# Editing a minibinder against a Bacillales thioredoxin domain-containing protein

The binder covered a surface built largely from loops, where aromatic side chains from the target's strands lay among aliphatic patches, acidic residues and exposed backbone groups. The target was a thioredoxin domain-containing protein from Bacillales, and the sequence used may be one domain of it.

Target sequence: MKKLLSAFVMIGALLLAGCGQQGIVDPLNWPVEEFEFVNQEGQNFGLDDLEGKIWVADFIFTNCPDICPPMTANMLKLQDMVKEENLDNVEFISFSVDPEVDKPETLKEFGERFSVDFSSWNFLTGYSQKEIETFAMDNFKTIVQKPENGDAVIHQSYFYLVDQNGQIMKSYSGLNDTPFEDIIKDIKTLQ

Starting design, a helical minibinder of 63 residues: SEEEEERIHIQRIKQQIELVKLVAQLLREAIENGGGGDPQELRHIRQQLIDAVKYLERLLAQQ

Structure prediction before any mutation:
Amino acid sequence: MKKLLSAFVMIGALLLAGCGQQGIVDPLNWPVEEFEFVNQEGQNFGLDDLEGKIWVADFIFTNCPDICPPMTANMLKLQDMVKEENLDNVEFISFSVDPEVDKPETLKEFGERFSVDFSSWNFLTGYSQKEIETFAMDNFKTIVQKPENGDAVIHQSYFYLVDQNGQIMKSYSGLNDTPFEDIIKDIKTLQ
Amino acid sequence: SEEEEERIHIQRIKQQIELVKLVAQLLREAIENGGGGDPQELRHIRQQLIDAVKYLERLLAQQ
């Protein structure tokens, strides 16, 4: 009994020292694996660059004429709201799901079309198609499939909120009825 | 012919829709029966399959 009580106290102390996860109702708690990819500037960018930061992620590609422009506009609105609320240490990550087409310069031009602030938003490539399909499922539980016959890419329109320790906490619609105020509230809760 | 290739393409899309629906139904049953795995993960994956069916059906409607 005393050994169980001591273990409970140690676990409680770790929770208190952890901070940043209180208040998210029913969190996913999906860990993101280590990664090192390439951003729109041709620079290495990985999970280590996000240590201690809250981040919002989506999966996009530049040859997506219908879903990805509205998703990127919604993420830009979220970036602007984070600035308006003076929320520090919040990053935005867009993973390309078509890395053979989406080279760094292609992603740079895409972000420039929307006037994104690249200082807190990285568009990632530098992996193979198989790597991103595996990475998306293993970490974000999100389906990415590029058909061999050139049919439309199966992709998802979610935003994912990730905490300071690389734990995915919650997902949201990134397209229709994006819950901007709830996302901001959840970011504030994690801080 | 161009018409025959289009019919083959449409038939392949319809077959993909039925397969995705079947997998989504199997996931729903696994969630309901406590069939292992994280139910939040399974629900998230299942919702994506449902969304994929809606997308494919929209593509068919454009034909």
């Amino acid at each position: 009994m005393k050994k169980l009580l001591s273990a409970f106290v140690m676990i409680g102390a770790l929770l208190l020292a952890g901070c940043g996860q209180q208040g998210i109702v029913d969190p996913l708690n999906w860990p993101v694996e280590e990664f090192e990819f390439v951003n729109q500037e041709g620079q290495n960018f990985g999970l280590d660059d996000l240590e201690g930061k809250i981040w919002v992620a989506d999966f996009i590609f530049t040859n997506c004429p219908d879903i990805c422009p509205p998703m990127t506009a919604n993420m830009l609105k979220l970036q602007d709201m984070v600035k308006e609320e003076n929320l520090d240490n919040v990053e935005f990550i867009s993973f390309s799901v078509d890395p053979e087409v989406d080279k760094p310069e292609t992603l740079k031009e895409f972000g420039e079309r929307f006037s994104v602030d690249f200082s807190s938003w990285n568009f990632l490539t530098g992996y193979s198609q198989k790597e991103i399909e595996t990475f998306a499922m293993d970490n974000f539980k999100t389906i990415v499939q590029k058909p061999e016959n050139g049919d439309a890419v199966i992709h998802q329109s979610y935003f994912y909120l990730v905490d300071q320790n690389g734990q995915i906490m919650k997902s949201y619609s990134g397209l229709n009825d994006t819950p901007f105020e709830d996302i901001i509230k959840d970011i504030k809760t994690l801080q | 012919s161009e018409e025959e290739e289009e019919r083959i393409h449409i038939q392949r899309i319809k077959q993909q829709i039925e397969l995705v629906k079947l997998v989504a139904q199997l996931l729903r049953e696994a969630i309901e029966n406590g069939g292992g795995g994280d139910p939040q993960e399974l629900r998230h994956i299942r919702q994506q399959l449902i969304d994929a069916v809606k997308y494919l059906e929209r593509l068919l409607a454009q034909q």

Nothing was measured in a lab: the structures were predicted, and each effect was judged from the modelled interface.

The starting design met the target mainly through helix 2, with a salt bridge from helix 1 and a hydrogen bond from a loop. Each candidate was made from the working design, meaning the best design so far, and compared with it.

## 1. Q48→T

Binder Q48, in helix 2, hydrogen-bonded to target T142 and to the backbone of K141 and I143, while resting against T142, I143, Q156 and Y158. With threonine in its place, the candidate came out behind in the prediction and was dropped.

The model could not place this binder reliably, so its contacts were unknown. Threonine is shorter than glutamine and branches near the backbone, so it probably could not reach the same loop.

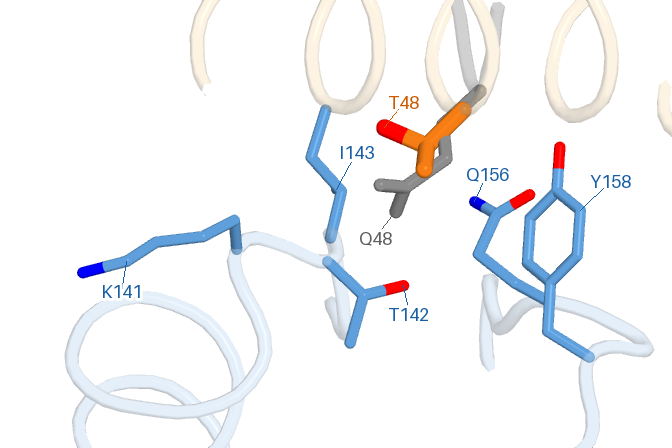
Q48→T, with the old side chain in gray, the new one in orange, and target K141, T142, I143, Q156 and Y158 in blue. Throughout, dashed lines are the polar contacts of just the one model drawn; a bond that most other predictions lack is treated as absent in the text.

## 2. K14→R

Binder K14, in helix 1, had no consistent contact with the target. Exchanging it for arginine was computed to be neutral, and lysine stayed.

The arginine found no lasting partner either, although the binder shifted. Its E18 and L19 gained packing with target I154, and L19 with Q156, while binder I45 left target M137 and K141, and binder Q48 lost its hydrogen bond to T142. These gains and losses may have offset each other.

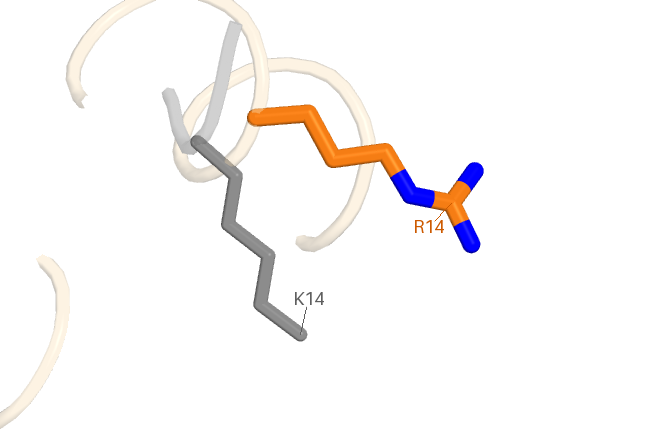
K14→R, with the old binder laid onto the new pose and no target residue near enough to draw.

## 3. Y55→W

Binder Y55, in helix 2, only grazed target D66 and A152. The tryptophan candidate came out level with the working design and was not adopted.

W55 brushed A152 alone. The larger ring apparently found little extra surface to bury, so one aromatic residue served about as well as the other.

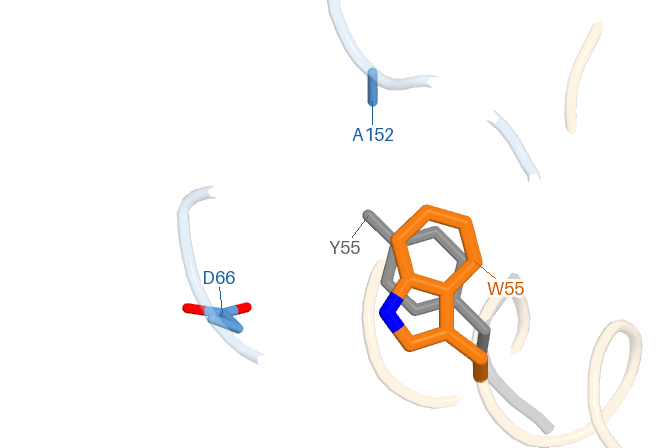
Y55→W beside target D66 and A152.

## 4. H9→Q

Binder H9, in helix 1, made no persistent contact with the target. Glutamine left the prediction essentially unchanged, so histidine was retained.

Q9 made glancing contact with target D151, probably too little to matter at the rim of the interface.

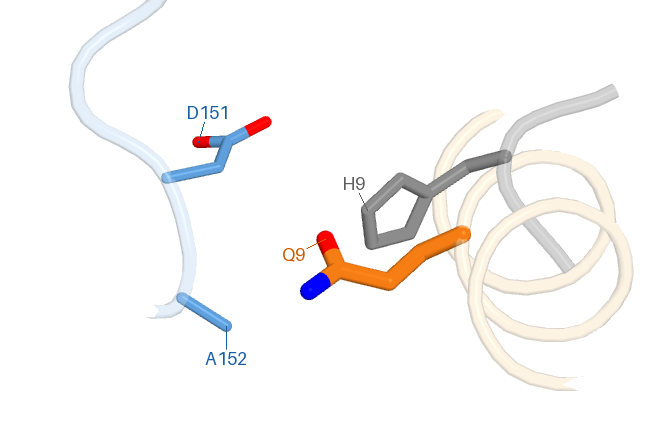
H9→Q near target D151 and A152.

## 5. Q48→N

This edit shortened the binder glutamine that hydrogen-bonded to the target loop from K141 to I143, while keeping its amide group. It was computed to be unfavorable, and Q48 remained.

No dependable binding pose emerged. Asparagine is just one methylene shorter than glutamine, which suggested that the amide needed its full reach to meet the target backbone.

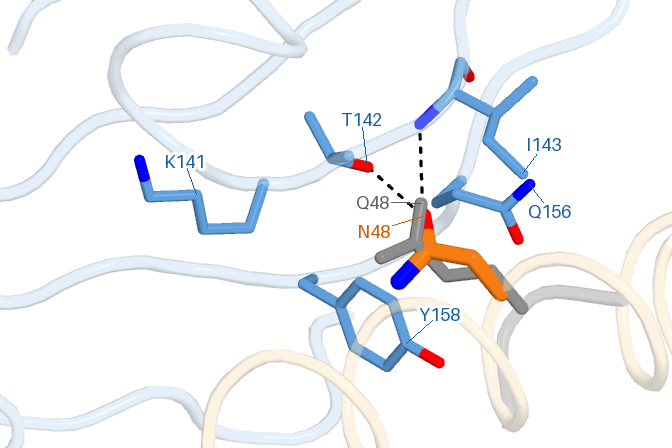
Q48→N with target K141, T142, I143, Q156 and Y158.

## 6. R12→N

Binder R12, in helix 1, formed a salt bridge with target D151. With asparagine there, the candidate came out neither ahead nor behind and was set aside.

N12 had no regular partner on the target. The lost bridge had probably contributed little, as is common for charge pairs that compete with water.

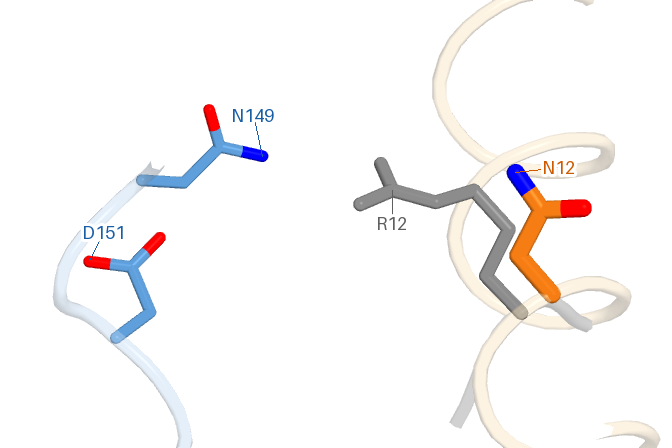
R12→N near target N149 and D151.

## 7. R12→Y

The same binder arginine, paired with target D151, was changed to tyrosine. The computed effect was neutral, and the working design stood.

Y12 lay against target P65 and D66 in a shifted pose. Binder E18 and L19 picked up target I154, and L19 also met Q156. Meanwhile binder I45 parted from target M137 and K141, and binder Q48 lost its bond to the I143 backbone. The new packing seemed only to compensate for what was given up.

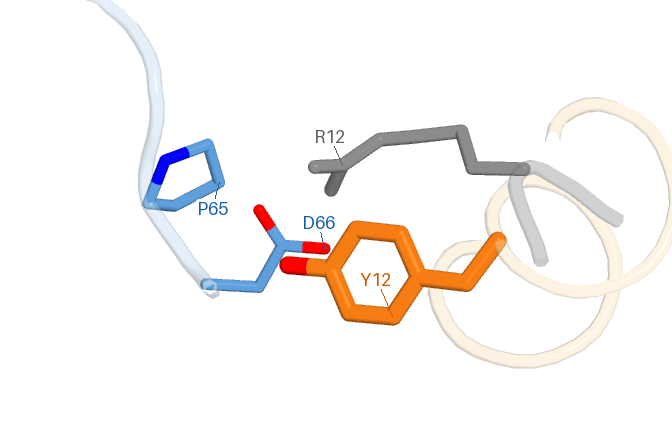
R12→Y with target P65 and D66, the old binder laid onto the new pose.

## 8. Q48→P

Proline replaced binder Q48, which had bonded to the target's K141 to I143 loop and touched Q156 and Y158. This candidate came out far behind in the prediction and was discarded.

Its position on the target was uncertain. Proline lacks both the side-chain amide and the backbone NH that a helix uses, so it probably distorted helix 2 as well as removing the hydrogen bonds. That would explain a larger penalty than with threonine or asparagine.

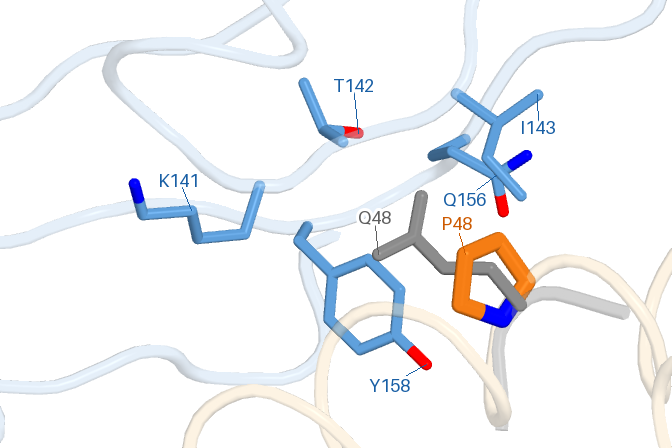
Q48→P laid onto the earlier design's pose, with target K141, T142, I143, Q156 and Y158.

## 9. Y55→R

Binder Y55, in light contact with target D66 and A152, became arginine. The edit was computed to be unfavorable and was not kept.

The model settled on no trustworthy pose, and the tyrosine's sparse contacts did not explain the loss. Since tryptophan had been tolerated, the position may have suited an aromatic ring better than a flexible, charged chain.

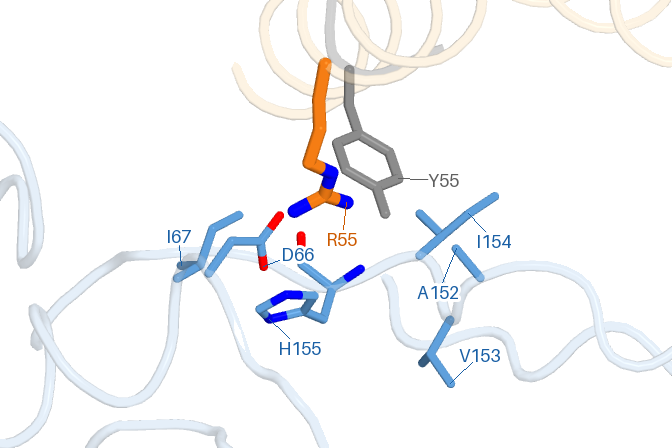
Y55→R laid onto the earlier design's pose, with target D66, I67, A152, V153, I154 and H155.

## 10. H44→A

Binder H44, in helix 2, nestled against target W30, K141, Y158 and Y160 and hydrogen-bonded to Y160. Trimming it to alanine put the candidate far behind in the prediction, so histidine stayed.

The binder could no longer be placed with confidence. A methyl group probably left unfilled the largely aromatic site that the ring had covered.

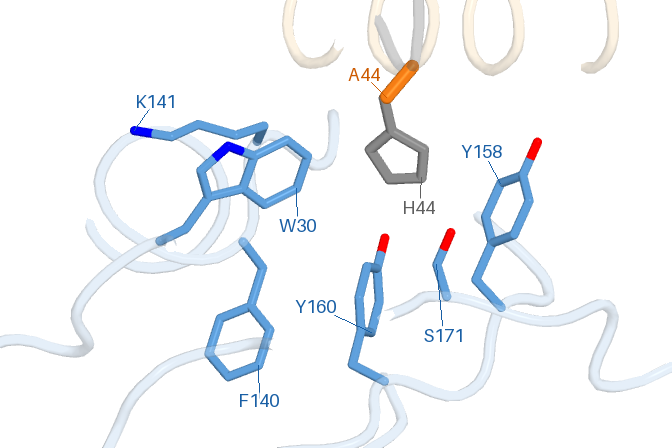
H44→A laid onto the earlier design's pose, with target W30, F140, K141, Y158, Y160 and S171.

## 11. D51→I

Binder D51, in helix 2, made a hydrogen bond to target Y158. Isoleucine here was computed to be strongly unfavorable and went no further.

The predicted pose was too uncertain to read contacts from. Isoleucine cannot accept a hydrogen bond from a tyrosine hydroxyl, and losing that pairing was a likely cause.

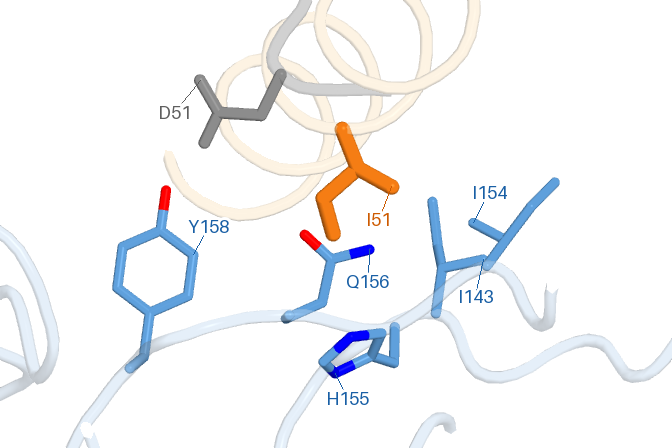
D51→I laid onto the earlier design's pose, with target I143, I154, H155, Q156 and Y158.

## 12. R12→A

Binder R12, the salt-bridge partner of target D151, was cut back to alanine. The prediction put the two designs about level, and arginine was kept.

A12 made no sustained contact. With asparagine, tyrosine and alanine all tolerated, the bridge to D151 appeared dispensable.

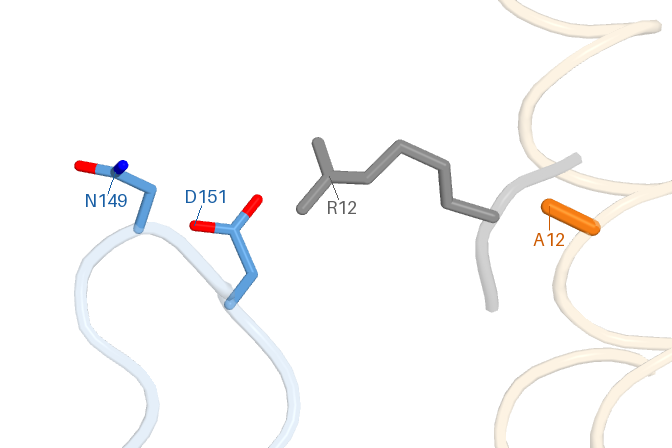
R12→A near target N149 and D151.

## 13. E41→L

Binder E41, in helix 2, lay against target W30 and K141. With leucine substituted, the candidate came out far ahead in the prediction and became the working design.

L41 touched the same residues, but the binder shifted. Its R12 now packed against target D66 and formed a salt bridge with it, and its Q15 hydrogen-bonded to the backbone of target A152. Binder H44 lost its packing with target K141 and Y158 and its bond to Y160.

Leucine probably suited the indole of W30 and the hydrocarbon stem of K141 better than a carboxylate, which is costly to remove from water. The rearranged contacts may also have contributed.

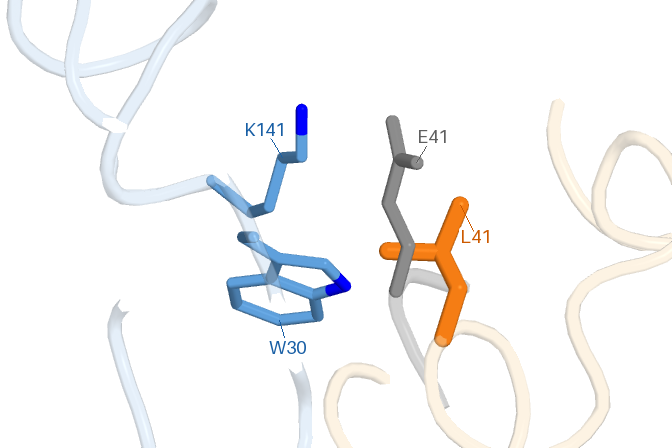
E41→L with target W30 and K141.

## 14. D51→F

In the working design, now carrying L41, binder D51 both hydrogen-bonded to target Y158 and leaned on it. Phenylalanine was computed to be strongly unfavorable, and aspartate was retained.

F51 packed against target Y158 and S173 without the hydrogen bond. Binder R43 gained a salt bridge to target D26, and binder Q48 gained hydrogen bonds to Q156 and, through its backbone, to Y158, but these did not make up the difference. Together with the isoleucine result, this suggested that position 51 needed a small, polar acceptor.

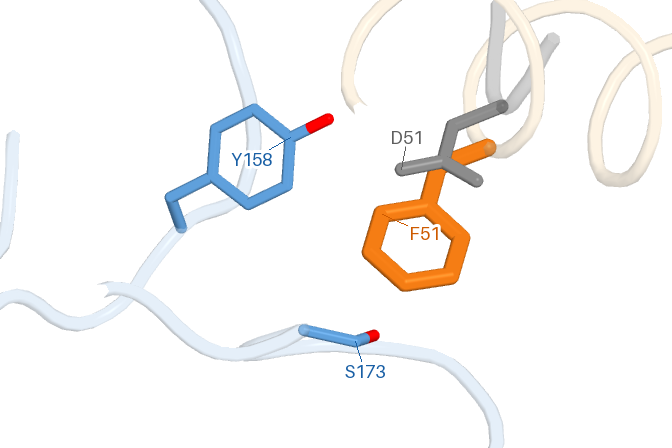
D51→F with target Y158 and S173.

## 15. Q15→W

Binder Q15, in helix 1, hydrogen-bonded to the backbone of target A152. The tryptophan candidate came out behind in the prediction and was not carried forward.

W15 spread over target P147, A152 and I154, and the hydrogen bond was gone. Bulky packing on this loop was apparently worth less than the polar contact it replaced.

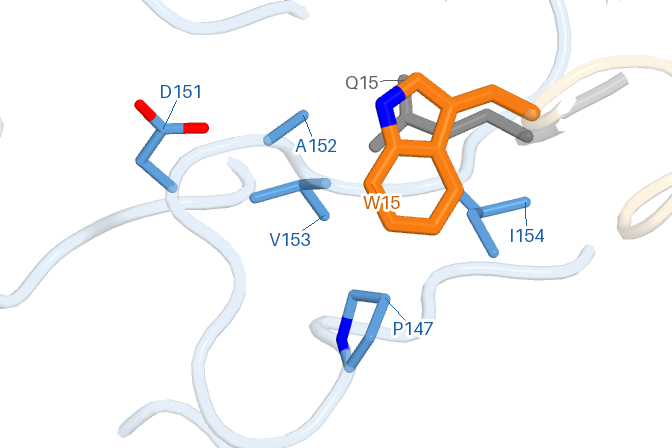
Q15→W with target P147, D151, A152, V153 and I154.

## 16. H44→Y

Binder H44, which in the working design rested only on target W30, was changed to tyrosine. The edit was computed to be favorable and joined L41 in the working design.

Y44 packed against target L28, W30 and K141 and hydrogen-bonded to the F140 backbone. Target D26 gained a hydrogen bond from binder Q40 and a salt bridge from binder R43, while binder D38 lost its bond to W30. The longer aromatic side chain probably filled the site more fully and brought a hydroxyl within reach of the backbone.

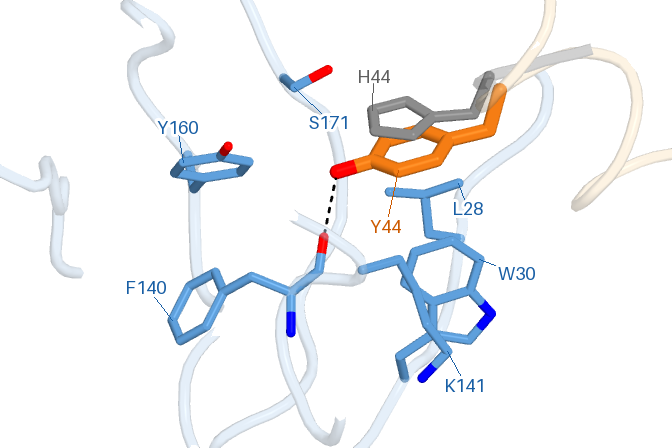
H44→Y with target L28, W30, F140, K141, Y160 and S171.

## The final design and what the target favored

The best design carried E41→L/H44→Y. It came out far ahead of the start in the prediction, with a confidently modelled interface.

Final sequence: SEEEEERIHIQRIKQQIELVKLVAQLLREAIENGGGGDPQLLRYIRQQLIDAVKYLERLLAQQ

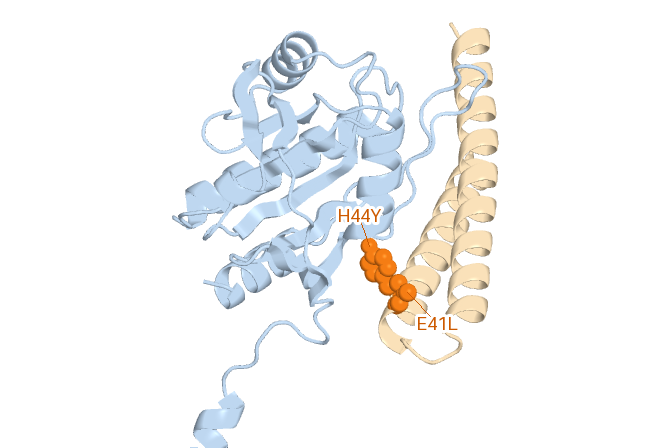
The whole final complex, with the target in pale blue, the binder in pale orange, and the side chains changed by E41→L/H44→Y as orange spheres.

The predictions favored an interface carried by binder positions 41, 44, 48 and 51, along one face of helix 2. Around target W30 and K141, they preferred a nonpolar leucine at 41 and a ring at 44, with tyrosine ahead of histidine. Further along they preferred polar groups: a glutamine at 48, long enough to reach the target's K141 backbone, and an aspartate at 51 to pair with target Y158. Binder position 55, finally resting on target L175, accepted tyrosine or tryptophan in the starting design.

On helix 1, glutamine at 15 was favored over tryptophan beside the target's A152 backbone. Binder E18, L19, L22, V23 and L26 covered the surface around target M137, I143 and I154, and binder R58 met target N176 and D177, but these positions went untested. The edits at binder positions 9, 12 and 14 made little difference, though all were tried before R12 paired with target D66.

By these predictions, the things to avoid were a shorter side chain or proline at 48, loss of the ring at 44, hydrophobic replacements at 51, arginine at 55, and trading the hydrogen bond at 15 for bulk.